User: The target is the transcription regulator AsnC/Lrp ligand binding domain-containing protein from Alphaproteobacteria.

Target sequence: MSRTTVQARVESLERRGIIVGYTARLAEEISRRMVRAHVTIVAAPKASAAVVSALQRMPELRALYSVAGVFDLLAVVEAEDVPSLDAAIDKIGALEGVERTQSSIILSTKFER

Starting minibinder: SERERNASLALIIGVIVMEEYGDELDRAGMRREHYALARRNYGIDDEARLDSLWEYFRKNMLQ

Structure prediction before any mutation:
Amino acid sequence: MSRTTVQARVESLERRGIIVGYTARLAEEISRRMVRAHVTIVAAPKASAAVVSALQRMPELRALYSVAGVFDLLAVVEAEDVPSLDAAIDKIGALEGVERTQSSIILSTKFER
Amino acid sequence: SERERNASLALIIGVIVMEEYGDELDRAGMRREHYALARRNYGIDDEARLDSLWEYFRKNMLQ
């Protein structure tokens, strides 16, 4: 599968409002000292649009991906500190239509060249 | 469950690679970085396990 397929998936998410403004633009400019988590989400089948809308209203949300398989969504969440990050993850889990979540408590490591 | 944990890990690693490179890499390059990150950050050295993590990400997020 090529780069073009990845682009098509990203463009689809942008058109549906799932990836707003591409995360790189805002995250790179303001979030140098933020903490980050990646949250995989299972949503009830008929609740997906409502869950996406609620996630888009959360200021902590940096990106949201539609996925297949065991999970439906992957959210990238940023916060000022670990307690705030944990609170954001809890808020996601409490959303109406969210059946379960799993999160990476350990943030992504900076890629080093 | 272990199945869910592995699925979540495969997707998380994939998104980290996508966040770092955007669309700069072809499929083979993304695979190499997926393996590298799994090894470096998660200590996974078993080739069969690396293959399965990559395949889950490829199947469920790239397709």

All structures and binding changes here are computed predictions, with no measurement to confirm them.

The first trial is R27E, in the binder's second helix, where Arg27 has no steady contact with the target. What happens?

Reply: Predicted affinity is much lower, and the variant has no reliable placement on the target. The contacts don't explain this, though reversing a charge might disturb the binder's own fold. The starting design remains the parent.

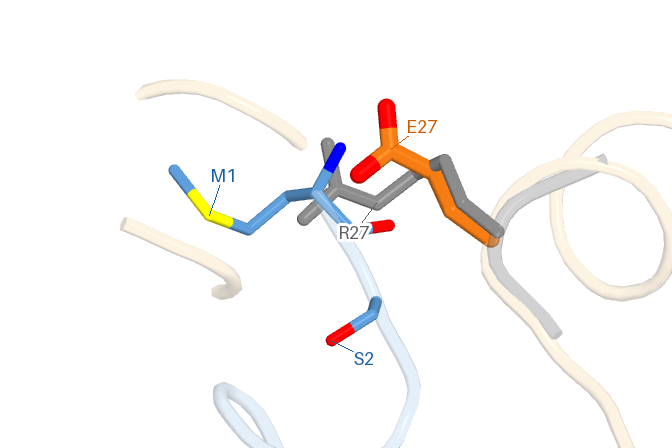
Binder replacement R27E is overlaid on the parent's pose, with the old side chain gray, the new one orange, and target Met1 and Ser2 blue. The close-ups each come from a single predicted structure, whose polar contacts are dashed; only those that persist from model to model count as bonds in the text.

User: In the binder's first helix, Ile12 rests against target His38. How does I12L fare?

Reply: It is predicted to be very damaging, leaving no clear binding mode. Leucine is the same size as isoleucine but branches farther from the backbone, so shape probably matters here.

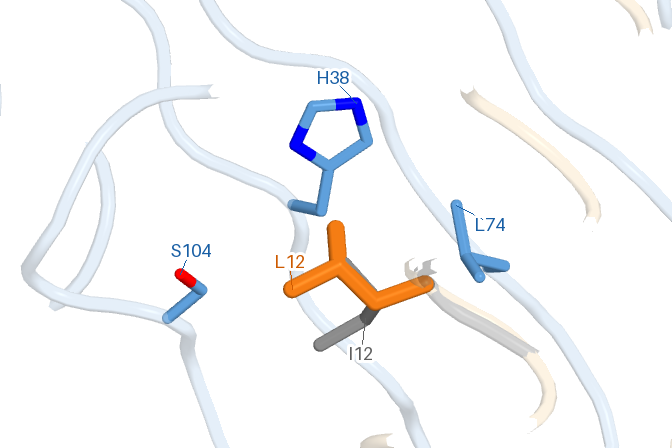
I12L is overlaid on the parent's pose beside target His38, Leu74 and Ser104.

User: What about M30Y? Binder Met30, in the second helix, makes no lasting target contact.

Reply: Predicted affinity falls sharply, and the binder's position becomes uncertain. No lost contact accounts for it, but a bulky ring may upset the packing between the binder's helices.

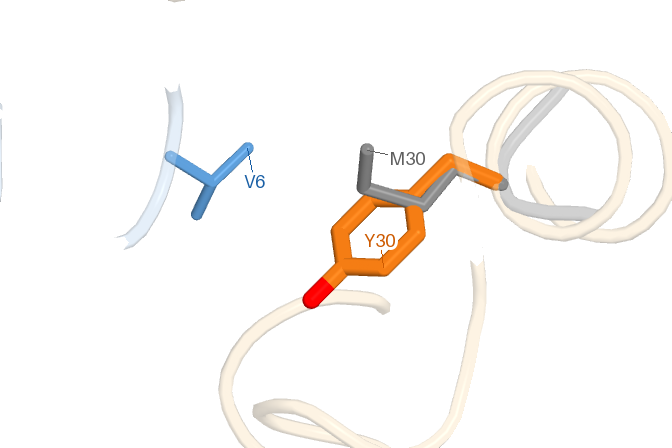
M30Y is superimposed on the parent's pose with target Val6.

User: M61Q changes a third-helix methionine that lies against target Tyr65 and Val67. What is the result?

Reply: Predicted affinity is lower. The complex is too uncertain to assign new contacts, but a polar amide likely suits this hydrophobic patch less well than methionine.

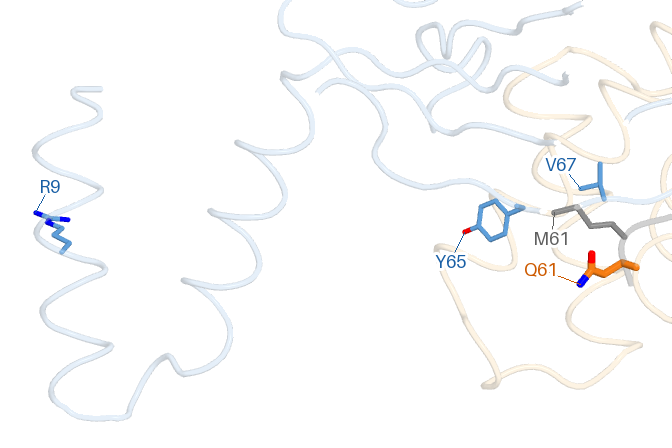
M61Q is shown with target Arg9, Tyr65 and Val67.

User: Binder Ser8, in the first helix, hydrogen-bonds to target Thr40 and touches both it and Phe71. What does S8M do?

Reply: This replacement is predicted to be severely damaging, and no dependable complex emerges. Methionine removes the hydroxyl, so losing the hydrogen bond to target Thr40 is a plausible cause.

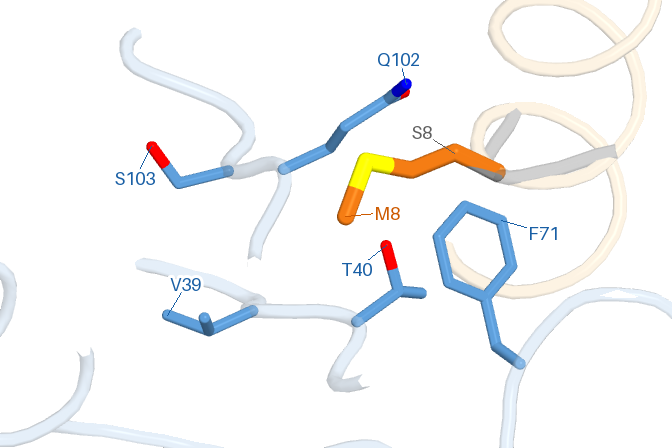
S8M is overlaid on the parent's pose near target Thr40, Phe71 and Gln102.

User: Farther along that helix, Glu19 forms a salt bridge with target Arg36 and a hydrogen bond with His38. And E19N?

Reply: The predicted affinity drops, with no well-defined bound arrangement. Asparagine is neutral, so it cannot keep the salt bridge, and it may be too short to reach either partner.

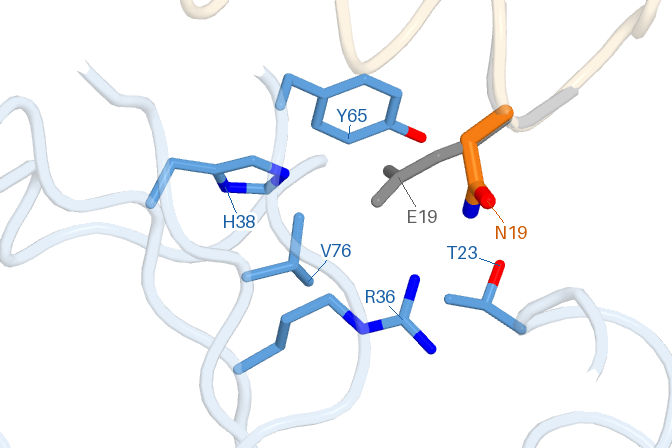
E19N is laid over the parent's pose with target Arg36, His38 and Tyr65.

User: I12T returns to the binder isoleucine that leans on target His38. How does it compare?

Reply: Predicted affinity is much higher, and this variant becomes the parent. Thr12 still touches target His38. Elsewhere, binder Glu4 gains contact with target Phe71 as binder Leu11 loses it, and target His38 loses its packing with binder Ile16 and its hydrogen bond with binder Glu19. Unlike leucine, threonine keeps the branch next to the backbone, and being smaller and more polar than isoleucine, it probably sits more comfortably beside a histidine.

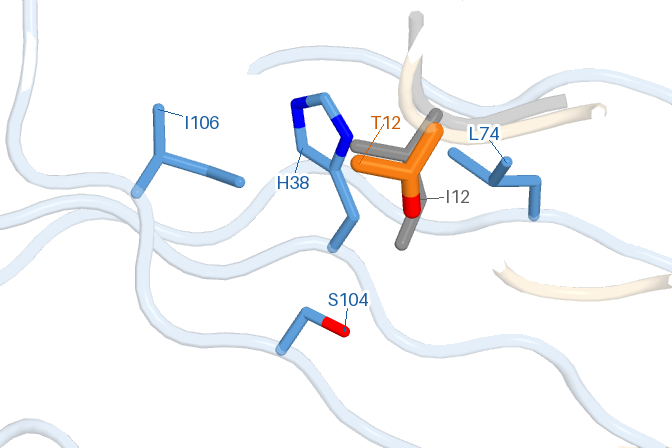
I12T is shown with target His38, Leu74, Ser104 and Ile106.

User: Val15, in the binder's first helix, nestles among target His38, Tyr65 and Leu74. What comes of V15I?

Reply: It is predicted to be highly damaging relative to the new parent, and the binder cannot be placed reliably. Isoleucine adds just one carbon, which suggests there is little spare room against these target strands.

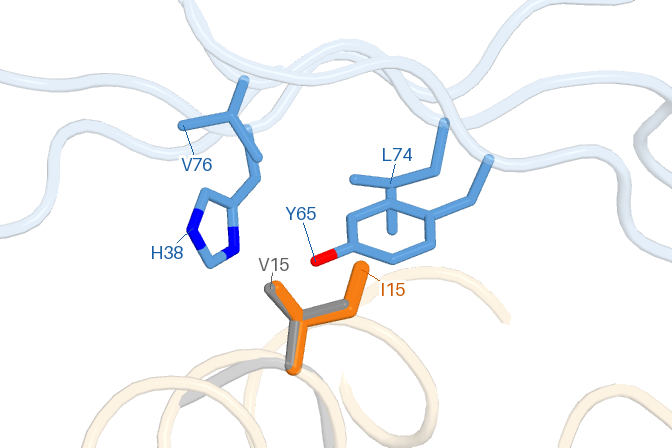
V15I is overlaid on the parent's pose among target His38, Tyr65, Leu74 and Val76.

User: In the same helix, Ala7 touches target Phe71. How about A7L?

Reply: Predicted affinity is far lower, without a clear binding mode. Leucine often pairs well with an aromatic ring, but here it may hold the helix away from the target loop.

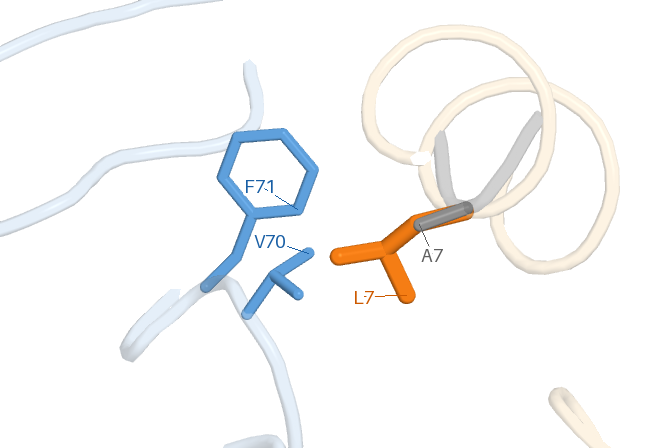
A7L is superimposed on the parent's pose beside target Val70 and Phe71.

User: What if V15Q replaces the binder valine that meets target His38, Tyr65 and Leu74?

Reply: A large loss of affinity is predicted, and the bound arrangement is unresolved. Glutamine brings length and polarity to a largely hydrophobic site. Together with V15I, this points to a snug fit for valine.

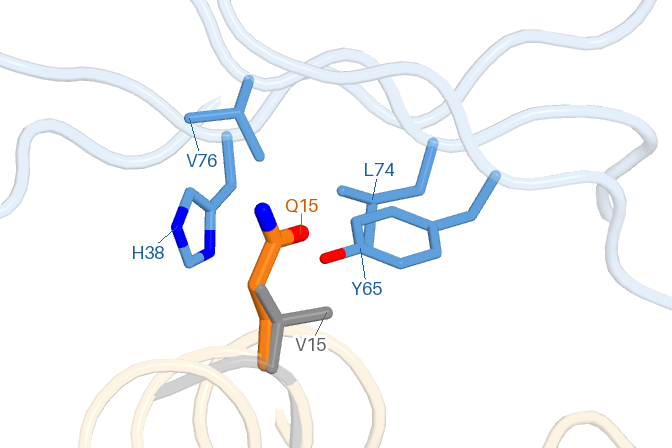
V15Q is laid over the parent's pose with target His38, Tyr65, Leu74 and Val76.

User: Binder Met18, also in the first helix, lies against target Tyr65. What does M18W give?

Reply: It is predicted to be tolerated, with about the same affinity, so the parent keeps methionine. Trp18 also rests on target Tyr65. There seems to be room for the larger ring, but it finds no additional partner.

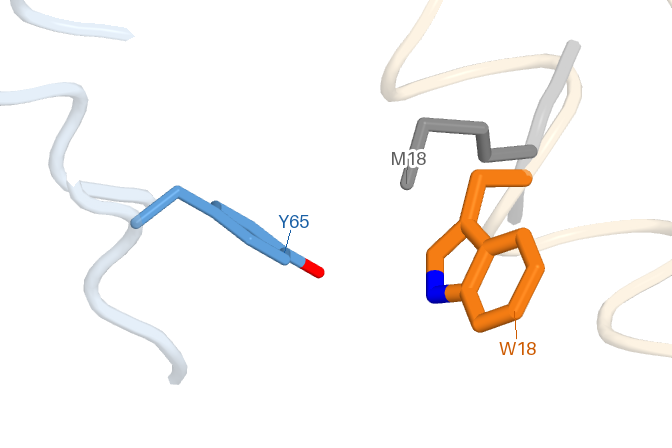
M18W is shown beside target Tyr65.

User: Near the start of that helix, Glu4 touches target Phe71, Arg100 and Gln102 and forms a salt bridge with the arginine. What happens with E4Q?

Reply: Predicted affinity is much lower. Gln4 only grazes those three target residues. Since glutamine is nearly the same size as glutamate, the negative charge is probably what secures this end of the helix.

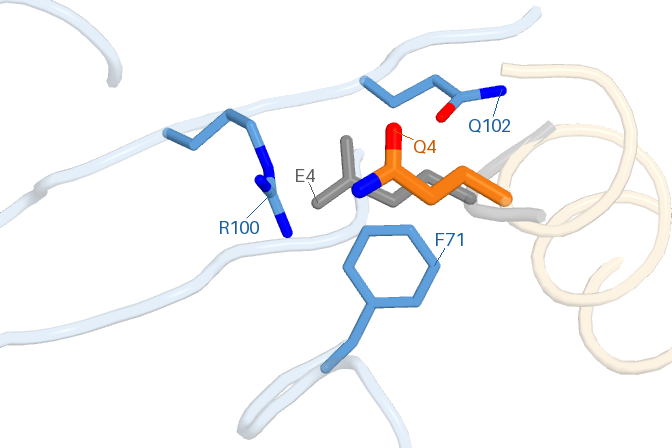
E4Q is shown with target Phe71, Arg100 and Gln102.

User: And M61W, at the binder methionine that contacts target Tyr65 and Val67?

Reply: That is predicted to be strongly damaging, with no trustworthy placement of the binder. Tryptophan may be too bulky and rigid. Taken with M61Q, it suggests a need for a flexible, nonpolar side chain of moderate size.

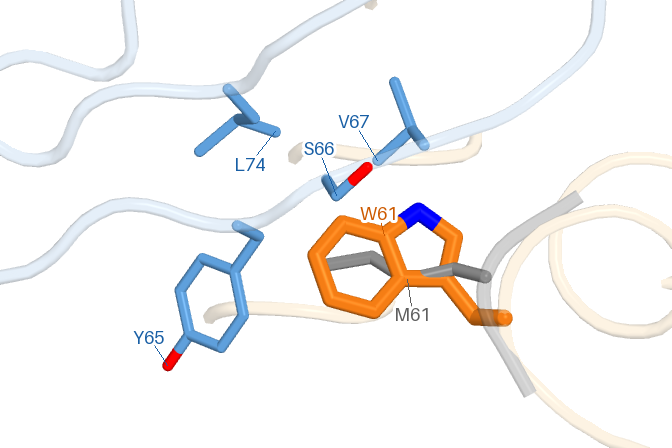
M61W is overlaid on the parent's pose near target Tyr65, Ser66, Val67 and Leu74.

User: In the parent, first-helix Ile16 now rests on target Ile106. How does I16S turn out?

Reply: The replacement is predicted to be advantageous and joins I12T in the parent. Ser16 only brushes target His38, but binder Glu19 now packs against target Arg36 and regains its hydrogen bond to His38. The benefit may be indirect, with a smaller side chain letting its neighbor settle into place.

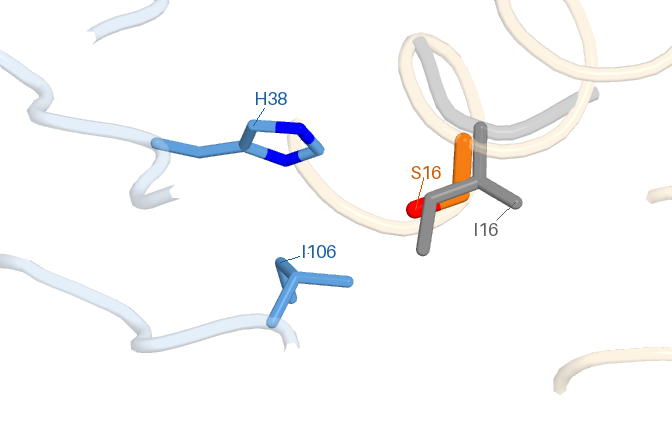
I16S is shown with target His38 and Ile106.

User: Binder Ser8 currently hydrogen-bonds to target Thr40 and touches Phe71 and Gln102. What about S8H?

Reply: Predicted affinity is higher, and His8 is carried forward. It hydrogen-bonds to both target Thr40 and Ser104 while packing against Thr40, Phe71, Gln102 and Ser103. Histidine appears to bridge two target strands through its ring nitrogens, something methionine's bulk alone cannot offer.

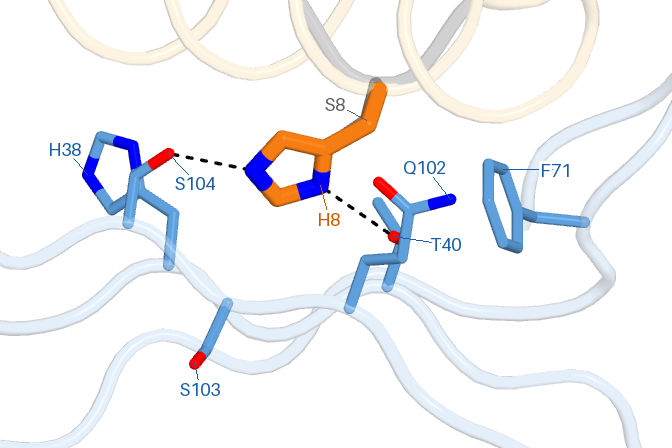
S8H is shown with target Thr40, Phe71, Gln102, Ser103 and Ser104.

User: Glu24 sits in a binder loop without any consistent target contact. What is the effect of E24Q?

Reply: Predicted affinity is essentially unchanged, and the parent stays as it is. Gln24 has no steady partner on the target either, so this charge likely contributes little.

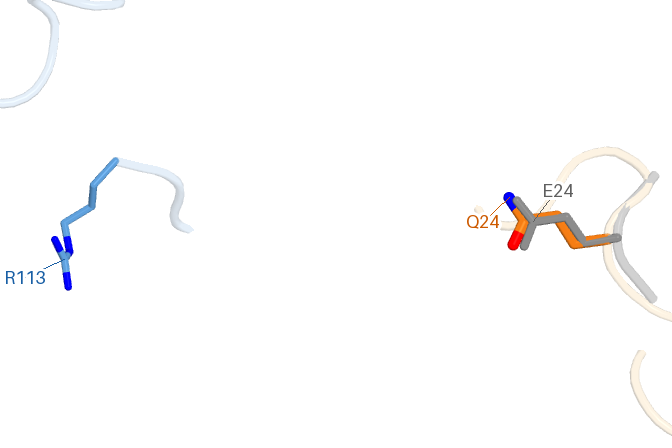
E24Q is shown with target Arg113.

User: H8N replaces the binder histidine that bonds to target Thr40 and Ser104 and also touches Phe71, Gln102 and Ser103. How does it do?

Reply: It is predicted to be very damaging, so His8 stays. No reliable complex emerges. Asparagine can form hydrogen bonds, but probably lacks the reach and ring surface to engage both strands as histidine does.

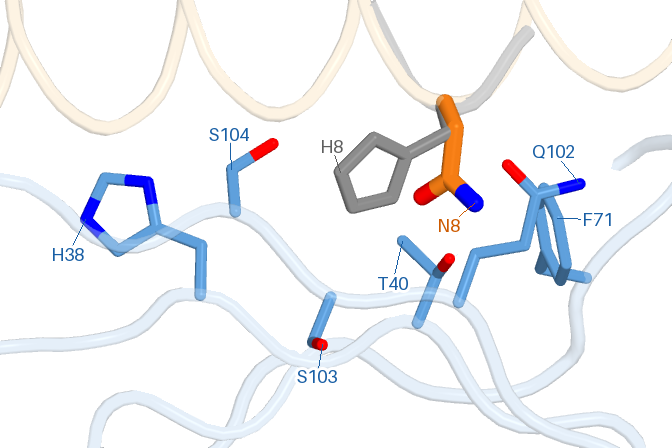
H8N is superimposed on the parent's pose with target Thr40, Phe71, Gln102 and Ser104.

User: Which design ranks best overall?

Reply: The one carrying S8H, I12T and I16S. Its predicted affinity is much higher than the starting design's, and its interface is modelled with confidence.

Final sequence: SERERNAHLALTIGVSVMEEYGDELDRAGMRREHYALARRNYGIDDEARLDSLWEYFRKNMLQ

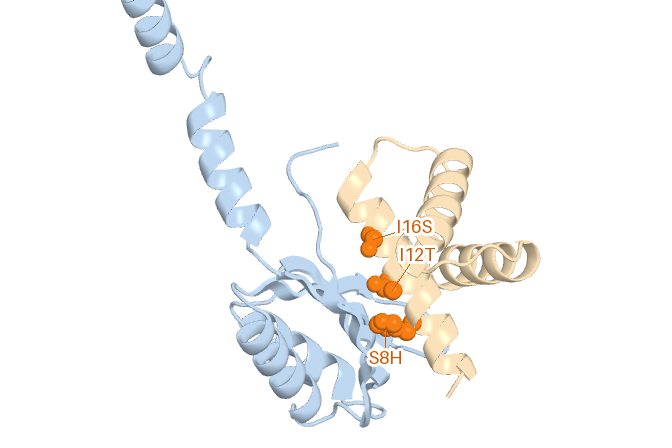
The whole final complex is shown with the target pale blue, the binder pale orange, and side chains that differ from the start as orange spheres.

User: What does this target want from a binder?

Reply: The predictions favor a helix lying across the target's strands, held by two salt bridges: binder Glu4 to target Arg100, and binder Glu19 to target Arg36. Between them, they favor histidine at binder position 8 to link target Thr40 and Ser104, and threonine at 12, which hydrogen-bonds to target His38 in the final model. Small side chains are preferred nearby: alanine at 7 against target Val70 and Phe71, valine at 15 against target His38, Tyr65 and Leu74, and serine at 16.

On the binder's third helix, flexible, nonpolar Met61 is favored against target Tyr65 and Val67. Binder Tyr56 and Asn60 hydrogen-bond to the target's loop backbone from Ala68 to Val70, and binder Leu11 touches target Val67, though no trial varies those three.

The predictions tolerate tryptophan at binder position 18 and glutamine at 24. They disfavor neutral amides at 4 and 19, added bulk at 7 and 15, methionine or asparagine at 8, leucine at 12, and polar or oversized side chains at 61. They also disfavor R27E and M30Y, so a position without steady target contact is not necessarily free to change.